A glutamate on one helix of the target, a bacterial inosine/xanthosine triphosphatase, lay against both helices of a 77-residue minibinder. The structures and binding outcomes described here were all predicted by computation, and none was measured.

Target sequence: MKIKVGSKNQTKLEAIVDTIKDYGLFKEAEVIPVAVQIEEFGHPKNLAEVVEGAKDRAEQAFVDCDYSFGIEGGLMAVPHTKTGFMETSVCAIYDGQNYYLGMSPSFEWPRKVVELILQGRDGSQAMREAGITDYPKIGTSLGAIHPLSNGRMNRKDYTKYAIIMALIHLEHPEHY

Starting binder: HLTIEEIKAILRAMMRATVRINHAIMEANGVNLGGDNDDDDDDAPSELYSPAERRVFRILYLMRKTLREMLWELDQL

Predicted starting complex, target first:
């Protein structure tokens, strides 16, 4: 079985490899990264853009495989929150016909980070300019959640939950 | 005379054709589609491409999005 991933990001790849080990459907699956061309309109700013990004990554990777995975993160507008925006990651699994979606746990972004992302900064730039981290790239396996949670969670951990959520539909097609 | 399922199959084939065009342009610019990671955010950088190539990528993205919306609408029948 071949699984293509629409990203060369090591955190996403490791999250997929680690998660599917628990699934008999993917026993002995080969997980293969595929470079994708990302829409240059910037960081996704609403849930629709996050979902479209995840689906497009999976679609671009779907070549000579049984399944493809697309994982995308971004802002989700949430009414009646302090800063108006939460972060979420969407996993889209594609089999050439159907999409199977899951979302990660979400956290509310700090206000200054929201402002900077909406001005065109990527998440790593926004976190540094807000004074929350001084690492040059926060998009590693740790992610923004690590300093914000005081080390209780990292990006790989919550990415795995998005994958698990997407797999619910795929394991139970008789209910959908 | 085409069934709804045959129409869906054509739309999916069109989506796959747009991906082949994406890959051809990426490879023409030296992007290795497969292979090992070298960092966490290793998506092909947009500045690698000409303005015309970026416009084609935008059009291909909109085509895939539209085809996906058409497939969704046909599923509601």
């Amino acid at each position: 079985m071949k699984i293509k991933v629409g990203s060369k990001n090591q955190t996403k790849l490791e999250a997929i490899v680690d998660t599917i080990k628990d699934y008999g459907l993917f026993k002995e699956a080969e997980v293969i990264p595929v470079a994708v061309q990302i829409e240059e309109f910037g960081h996704p700013k609403n849930l629709a853009e996050v979902v479209e990004g995840a689906k497009d990554r999976a679609e671009q990777a779907f070549v000579d495989c049984d399944y493809s995975f697309g994982i995308e993160g971004g802002l989700m507008a949430v009414p009646h929150t302090k800063t108006g925006f939460m972060e979420t990651s969407v996993c889209a699994i594609y089999d050439g016909q159907n999409y199977y979606l899951g979302m990660s746990p979400s956290f509310e972004w700090p206000r200054k980070v929201v402002e900077l992302i909406l001005q065109g900064r990527d998440g790593s730039q926004a976190m540094r300019e807000a004074g929350i981290t001084d690492y040059p790239k926060i998009g590693t396996s740790l992610g923004a959640i690590h300093p914000l949670s005081n080390g209780r969670m990292n990006r790989k951990d919550y990415t795995k939950y998005a994958i698990i959520m997407a797999l619910i539909h795929l394991e139970h097609p008789e209910h959908y | 005379h085409l069934t709804i399922e045959e129409i869906k199959a054509i739309l999916r084939a069109m989506m796959r054709a747009t991906v082949r065009i994406n890959h051809a342009i990426m490879e023409a610019n030296g992007v290795n589609l497969g292979g090992d990671n070298d960092d966490d955010d290793d998506d092909a950088p947009s500045e690698l491409y000409s303005p015309a190539e970026r416009r084609v990528f935008r059009i291909l993205y909109l085509m895939r999005k539209t085809l996906r919306e058409m497939l969704w609408e046909l599923d509601q029948l």

That glutamate, E59, shared an acidic helical surface with target E52 and D56, opposite the basic residues of the binder's second helix. The first helix covered target Q60 and A35 to Q37, while the aspartate-rich connecting loop passed target K8 and N9.

The first mutant combined R54T and K65E in the second helix, where R54 had no stable partner and K65 rested against target E52. It was level with the starting design by the score and was not kept. T54 grazed target E39, and E65 stayed beside target E52 despite their like charges, suggesting some tolerance for repulsion there.

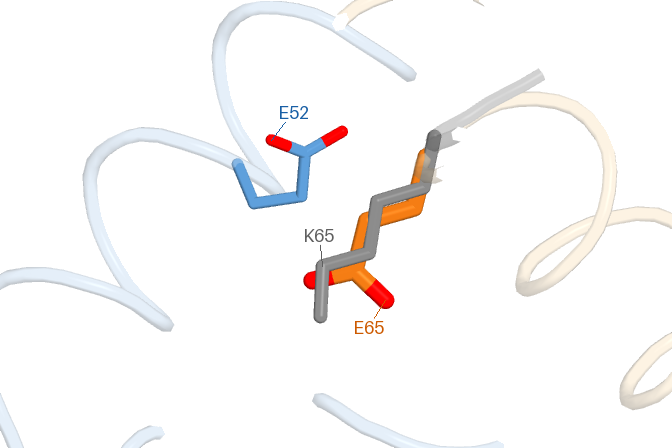
K65E beside target E52, with the old side chain in gray, the new one in orange and target residues in blue. Each close-up shows one of several predicted models, with close polar atoms joined by dashes; some don't hold up in repeat predictions, and the text doesn't count them.

D40E and D42S altered the loop. D40 had touched target T140 and hydrogen-bonded through its backbone to target N9, while D42 only brushed target K8. The score was essentially unchanged. E40 made faint contact with target K8 and N9, and S42 had no steady partner, so the original contacts probably contributed little.

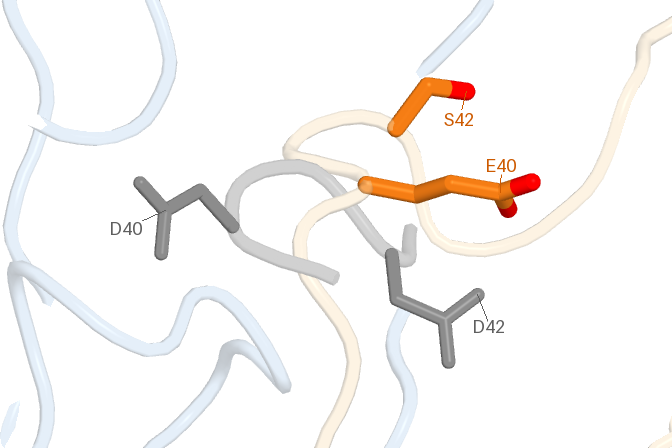
D40E and D42S, with the old binder laid onto the new pose and no target residue near enough to draw.

R16Y replaced a first-helix arginine that grazed target G96, and D43G removed a loop aspartate that touched target I38 and formed a salt bridge with target R57. This mutant was far inferior by the score. Y16 found no stable partner, G43 scarcely reached target I38, and the binder shifted, its H23 exchanging a hydrogen bond to the target backbone at Q60 for one at A35. A more flexible loop or the new aromatic ring could have prompted the shift.

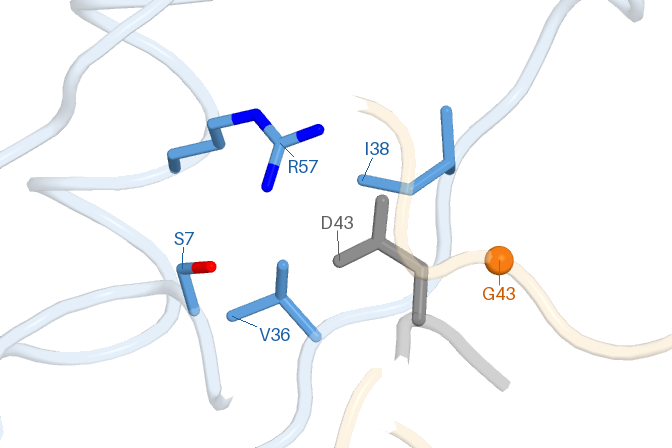
D43G with target S7, V36, I38 and R57.

D40Q and A44N changed the loop aspartate near target N9 and T140 and an alanine that lightly touched target V36. The score did not separate this mutant from the starting design. Q40 skimmed the same partners and N44 skimmed target V36 and E40, consistent with peripheral positions that accept polar side chains.

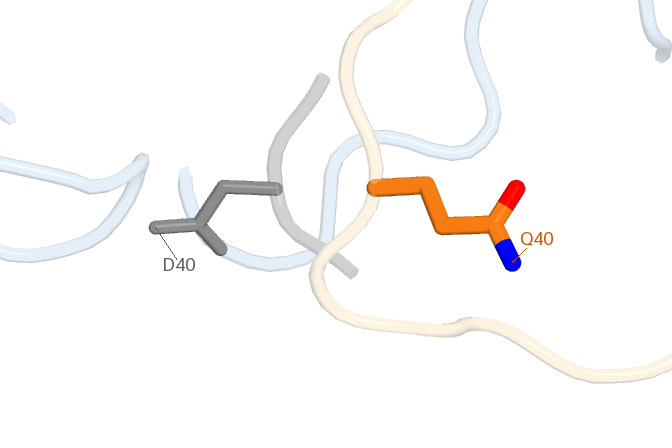
D40Q, with the old binder overlaid on the new pose and no target residue within drawing distance.

M15I changed a first-helix residue lying against target E59, and G34E replaced a loop glycine whose backbone hydrogen-bonded to target K8. The mutant was superior by the score and became the running best, carrying both mutations forward. I15 kept the contact with target E59, while E34 formed a salt bridge with target K4 and leaned on target I32. The new charge pair was a plausible source of the gain, although neither mutation was tested alone.

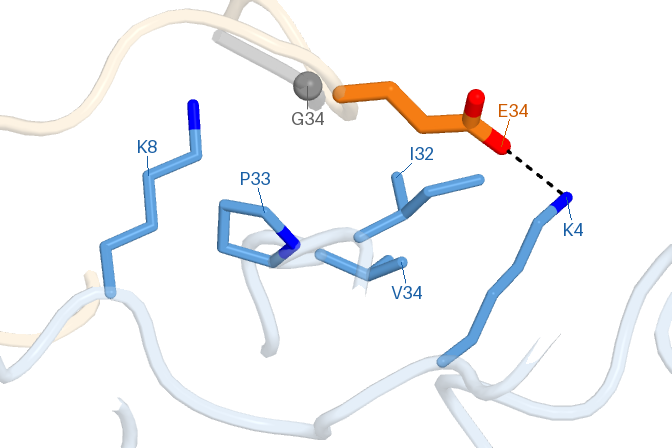
G34E with target K4, K8, I32, P33 and V34.

On this background, N37P changed a loop residue that grazed target Q10, and Y61H replaced a second-helix tyrosine resting on target E39 and D56. The result was comparable by the score, and neither mutation was retained. P37 settled against target Q10 and L13, and H61 hydrogen-bonded to target E39 and E52. These bonds may have only repaid the cost of stripping water from polar groups.

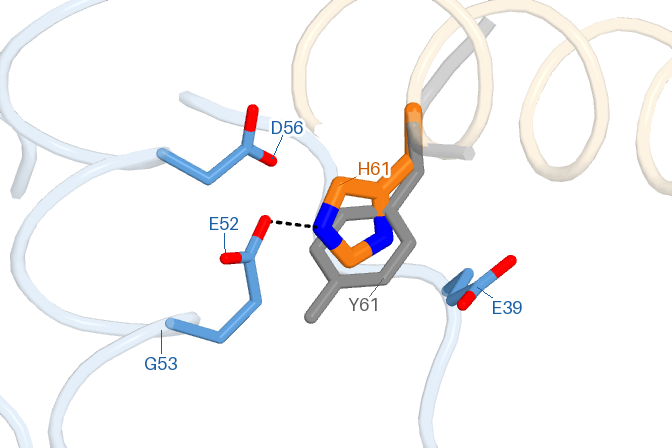
Y61H with target E39, E52, G53 and D56.

E34Q neutralized the loop glutamate paired with target K4, while F57W enlarged a second-helix ring lying on target Q37. By the score, the pair was inferior to the running best. Q34 still touched target I32 but lost the salt bridge, and W57 remained on target Q37. Either the missing link to the lysine or the bulkier ring could have been responsible.

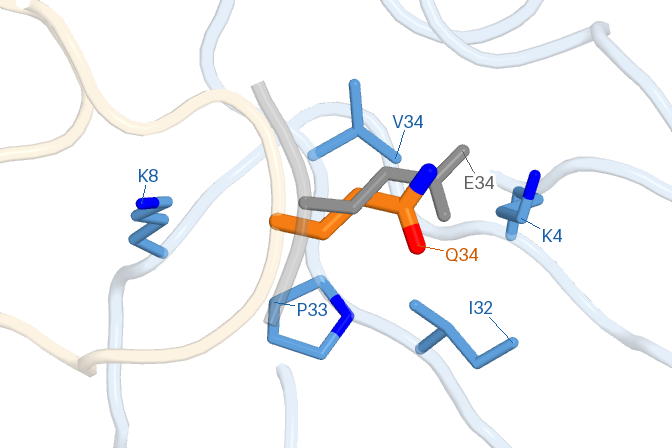
E34Q with target K4, K8, I32, P33 and V34.

V19Y replaced a first-helix valine that sat against target Q60, and S46Q lengthened a loop serine barely within reach of target E40. The mutant proved far inferior by the score. Y19 hydrogen-bonded to target D56 and E59, and Q46 to the backbone of target I38, but binder R68 lost its packing against target K55 and Y99. The large tyrosine may have crowded the surface shared by the two helices, though its effect was not isolated.

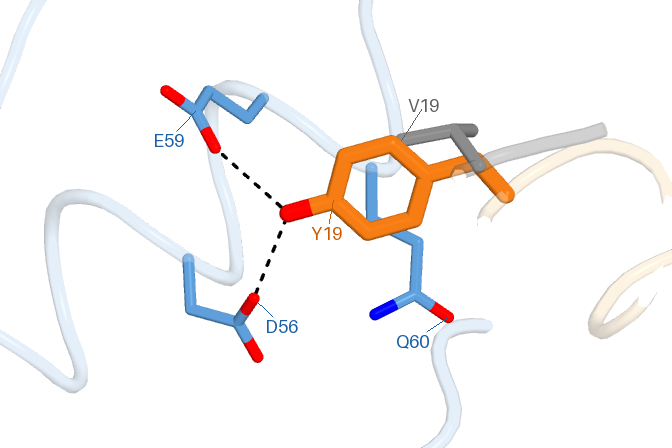
V19Y with target D56, E59 and Q60.

Y61A and R68L both fell in the second helix. Y61 had contacted target E39 and D56, while R68 formed salt bridges with target E52 and E59 and lay along target K55 and Y99. The score placed this mutant far below the running best. A61 reached only target E39, and L68 touched target E59 and Y99 without any charge pairing. Loss of the ring, the positive charge or both probably explained the drop.

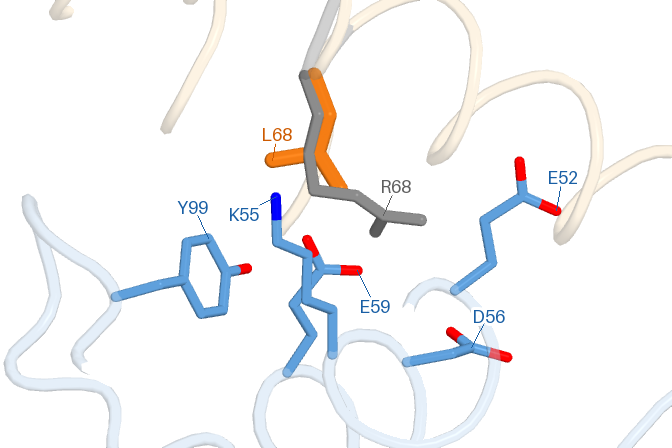
R68L with target E52, K55, D56, E59 and Y99.

In the loop, L33F was paired with E34Q. L33 had shared a backbone hydrogen bond with target A35, and E34 had engaged target K4 and I32. The mutant was equivalent by the score and was set aside. F33 preserved the backbone bond, and Q34 this time hydrogen-bonded to target K4. A neutral partner for that lysine thus appeared sufficient, at least in this context.

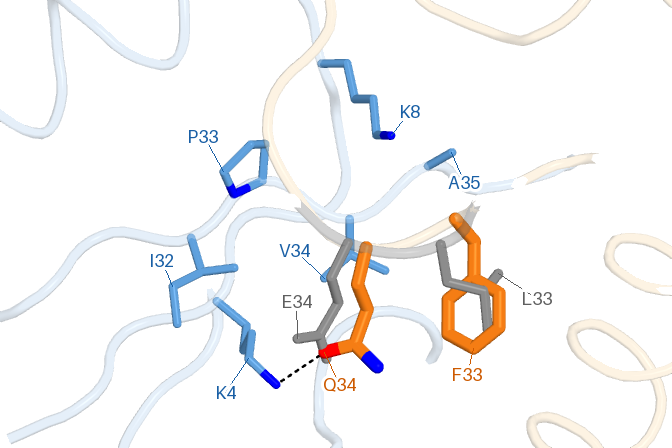
L33F and E34Q with target K4, K8 and I32 to A35.

M26L changed a first-helix methionine spanning target A35, V36 and Q37, and R58K changed a second-helix arginine that paired with target E39 and touched target F41. The score hardly moved. L26 contacted only target V36, and K58 lay against target E39 without a salt bridge. Both conservative mutations seemed tolerable, perhaps helped by new hydrogen bonds elsewhere, including one from binder N22 to target Q60.

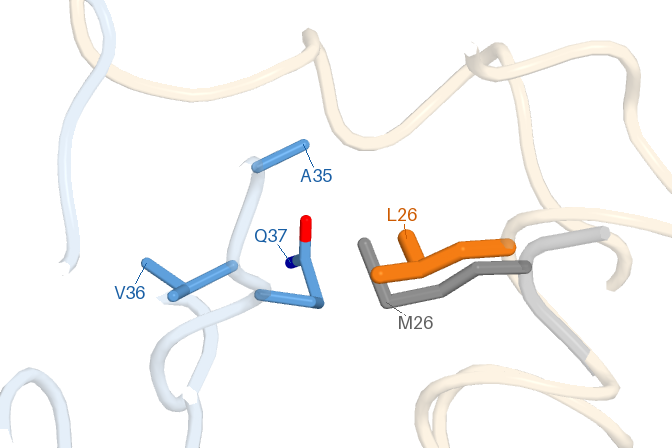
M26L with target A35, V36 and Q37.

S46E altered the loop serine that brushed target E40, and R68Y replaced the arginine bridging target E52 and E59. This combination was inferior by the score. E46 had no lasting contact, while Y68 hydrogen-bonded to target D56 and touched target E59. A neutral ring probably substituted poorly for the salt bridges, although an added carboxylate near the target's acidic loop may also have been unfavorable.

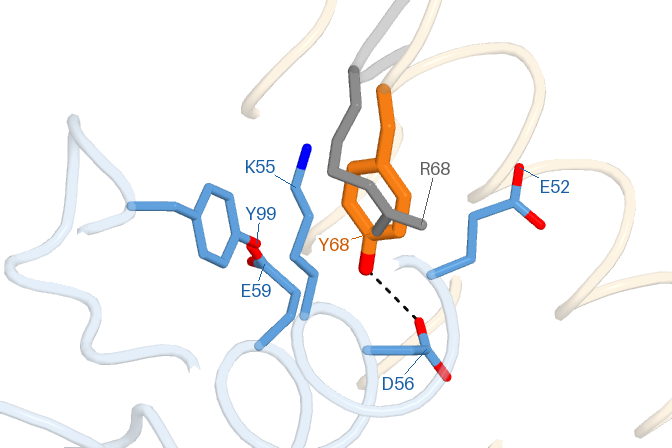
R68Y with target E52, K55, D56, E59 and Y99.

L33M and D43S changed the loop leucine bonded through its backbone to target A35 and the aspartate that touched target V36 and paired with target R57. The mutant was on a par with the running best by the score. M33 kept the backbone bond, as expected of a contact that needs no particular side chain, and S43 rested on target V36 and I38. The lost salt bridge appeared dispensable, possibly because binder D42 gained one with target K12.

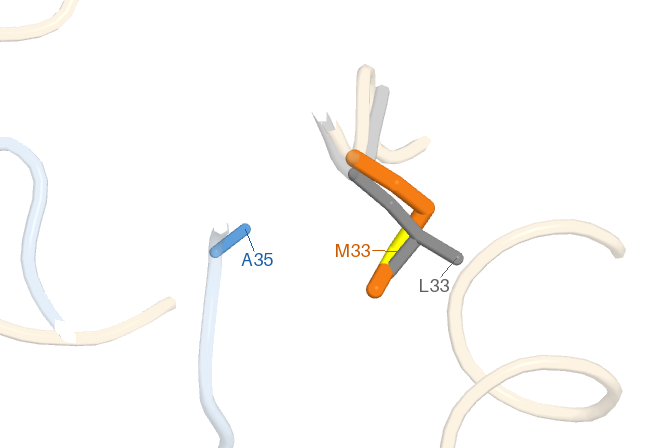
L33M beside target A35.

E34G restored the original glycine opposite target K4 and I32, and R68N shortened the side chain paired with target E52 and E59. The outcome was inferior by the score. G34 only skimmed target K8 and P33, and N68 was left with a hydrogen bond to target E59. Salt bridges disappeared at both positions, so the likely cost could not be assigned to either alone.

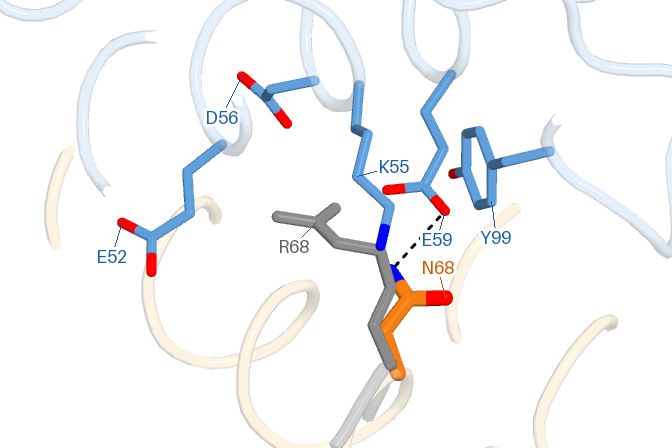
R68N with target E52, K55, D56, E59 and Y99.

N22Q extended a first-helix amide that scarcely reached target Q37 and Q60, and Y61F removed the hydroxyl from the ring on target E39 and D56. Superior by the score, this mutant became the running best, and both mutations were carried forward. Q22 hydrogen-bonded to target Q60 and the backbone of target Q37, while F61 nestled among target I38, E40, F41, E52 and D56. The extra methylene probably supplied reach, and the less polar ring may have been easier to bury, but their contributions were not separated.

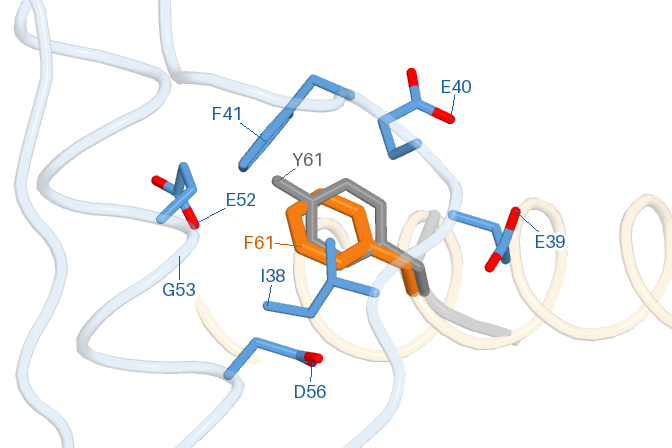
Y61F with target I38 to F41, E52, G53 and D56.

R16Q and R54Q then removed an arginine from each helix. R16 had hydrogen-bonded to the target backbone at E59 and F62 and lain against the latter, while R54 touched target E39. By the score there was no clear difference, and the running best stood. Q16 barely met target F62, and Q54 stayed on target E39, suggesting that neither arginine was essential.

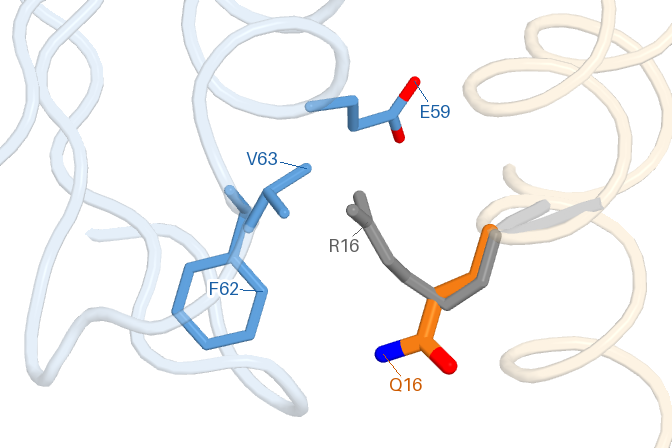
R16Q with target E59, F62 and V63.

A44V changed a loop alanine whose backbone hydrogen-bonded to target Q37, and F61H replaced the ring seated between the target's I38 to F41 stretch and its acidic helix. The mutant was inferior by the score. V44 lost the backbone bond, H61 contacted only target E39 and D56, hydrogen-bonding to the latter, and binder Q22 lost its bond to target Q37. Histidine had earlier seemed to match tyrosine but may have filled this niche less well than phenylalanine, and the valine may also have disturbed the loop.

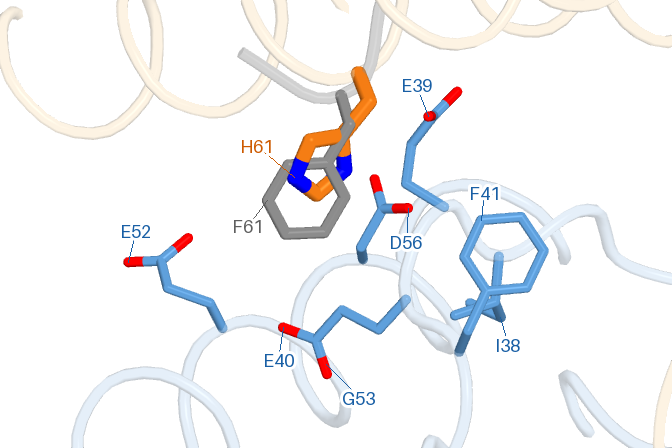
F61H with target I38 to F41, E52, G53 and D56.

The best design overall carried M15I, N22Q, G34E and Y61F. It was far superior to the starting design by the score, and its interface was predicted with confidence.

Final binder: HLTIEEIKAILRAMIRATVRIQHAIMEANGVNLEGDNDDDDDDAPSELYSPAERRVFRILFLMRKTLREMLWELDQL

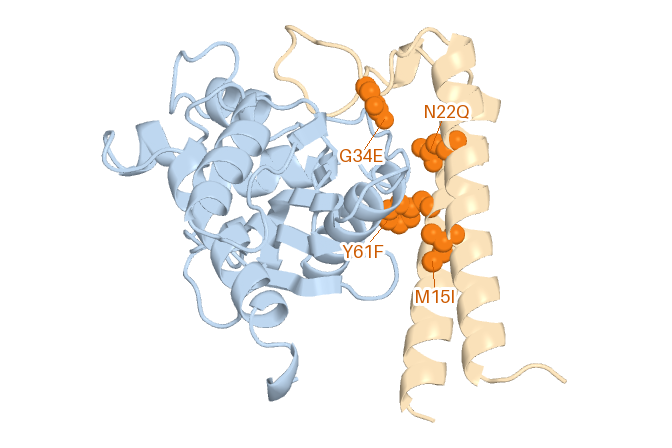
The whole final complex, with the target in pale blue, the binder in pale orange and side chains that differ from the start as orange spheres.

Taken together, the predictions favored a binder that met the target's acidic helix with positive charge, through R68 against target E52 and E59 and the unvaried R64 against target D56. They also favored phenylalanine at binder position 61 beside target I38 and F41, glutamine at 22 spanning target Q37 and Q60, and compact hydrophobic residues at 15 and 19. In the loop, they favored a side chain at 34 able to bond with target K4, while position 33 held target A35 through its backbone with each hydrophobic residue tried. Binder positions 40, 42, 54 and 65 appeared permissive.

Because mutations came in pairs, the features to avoid remained inferences. Every mutant lacking R68 was inferior, as were those with tyrosine at 19, alanine at 61 or glycine at 43. Extra hydrogen bonds alone did not reliably improve predicted binding, particularly when existing packing or charge pairing was lost.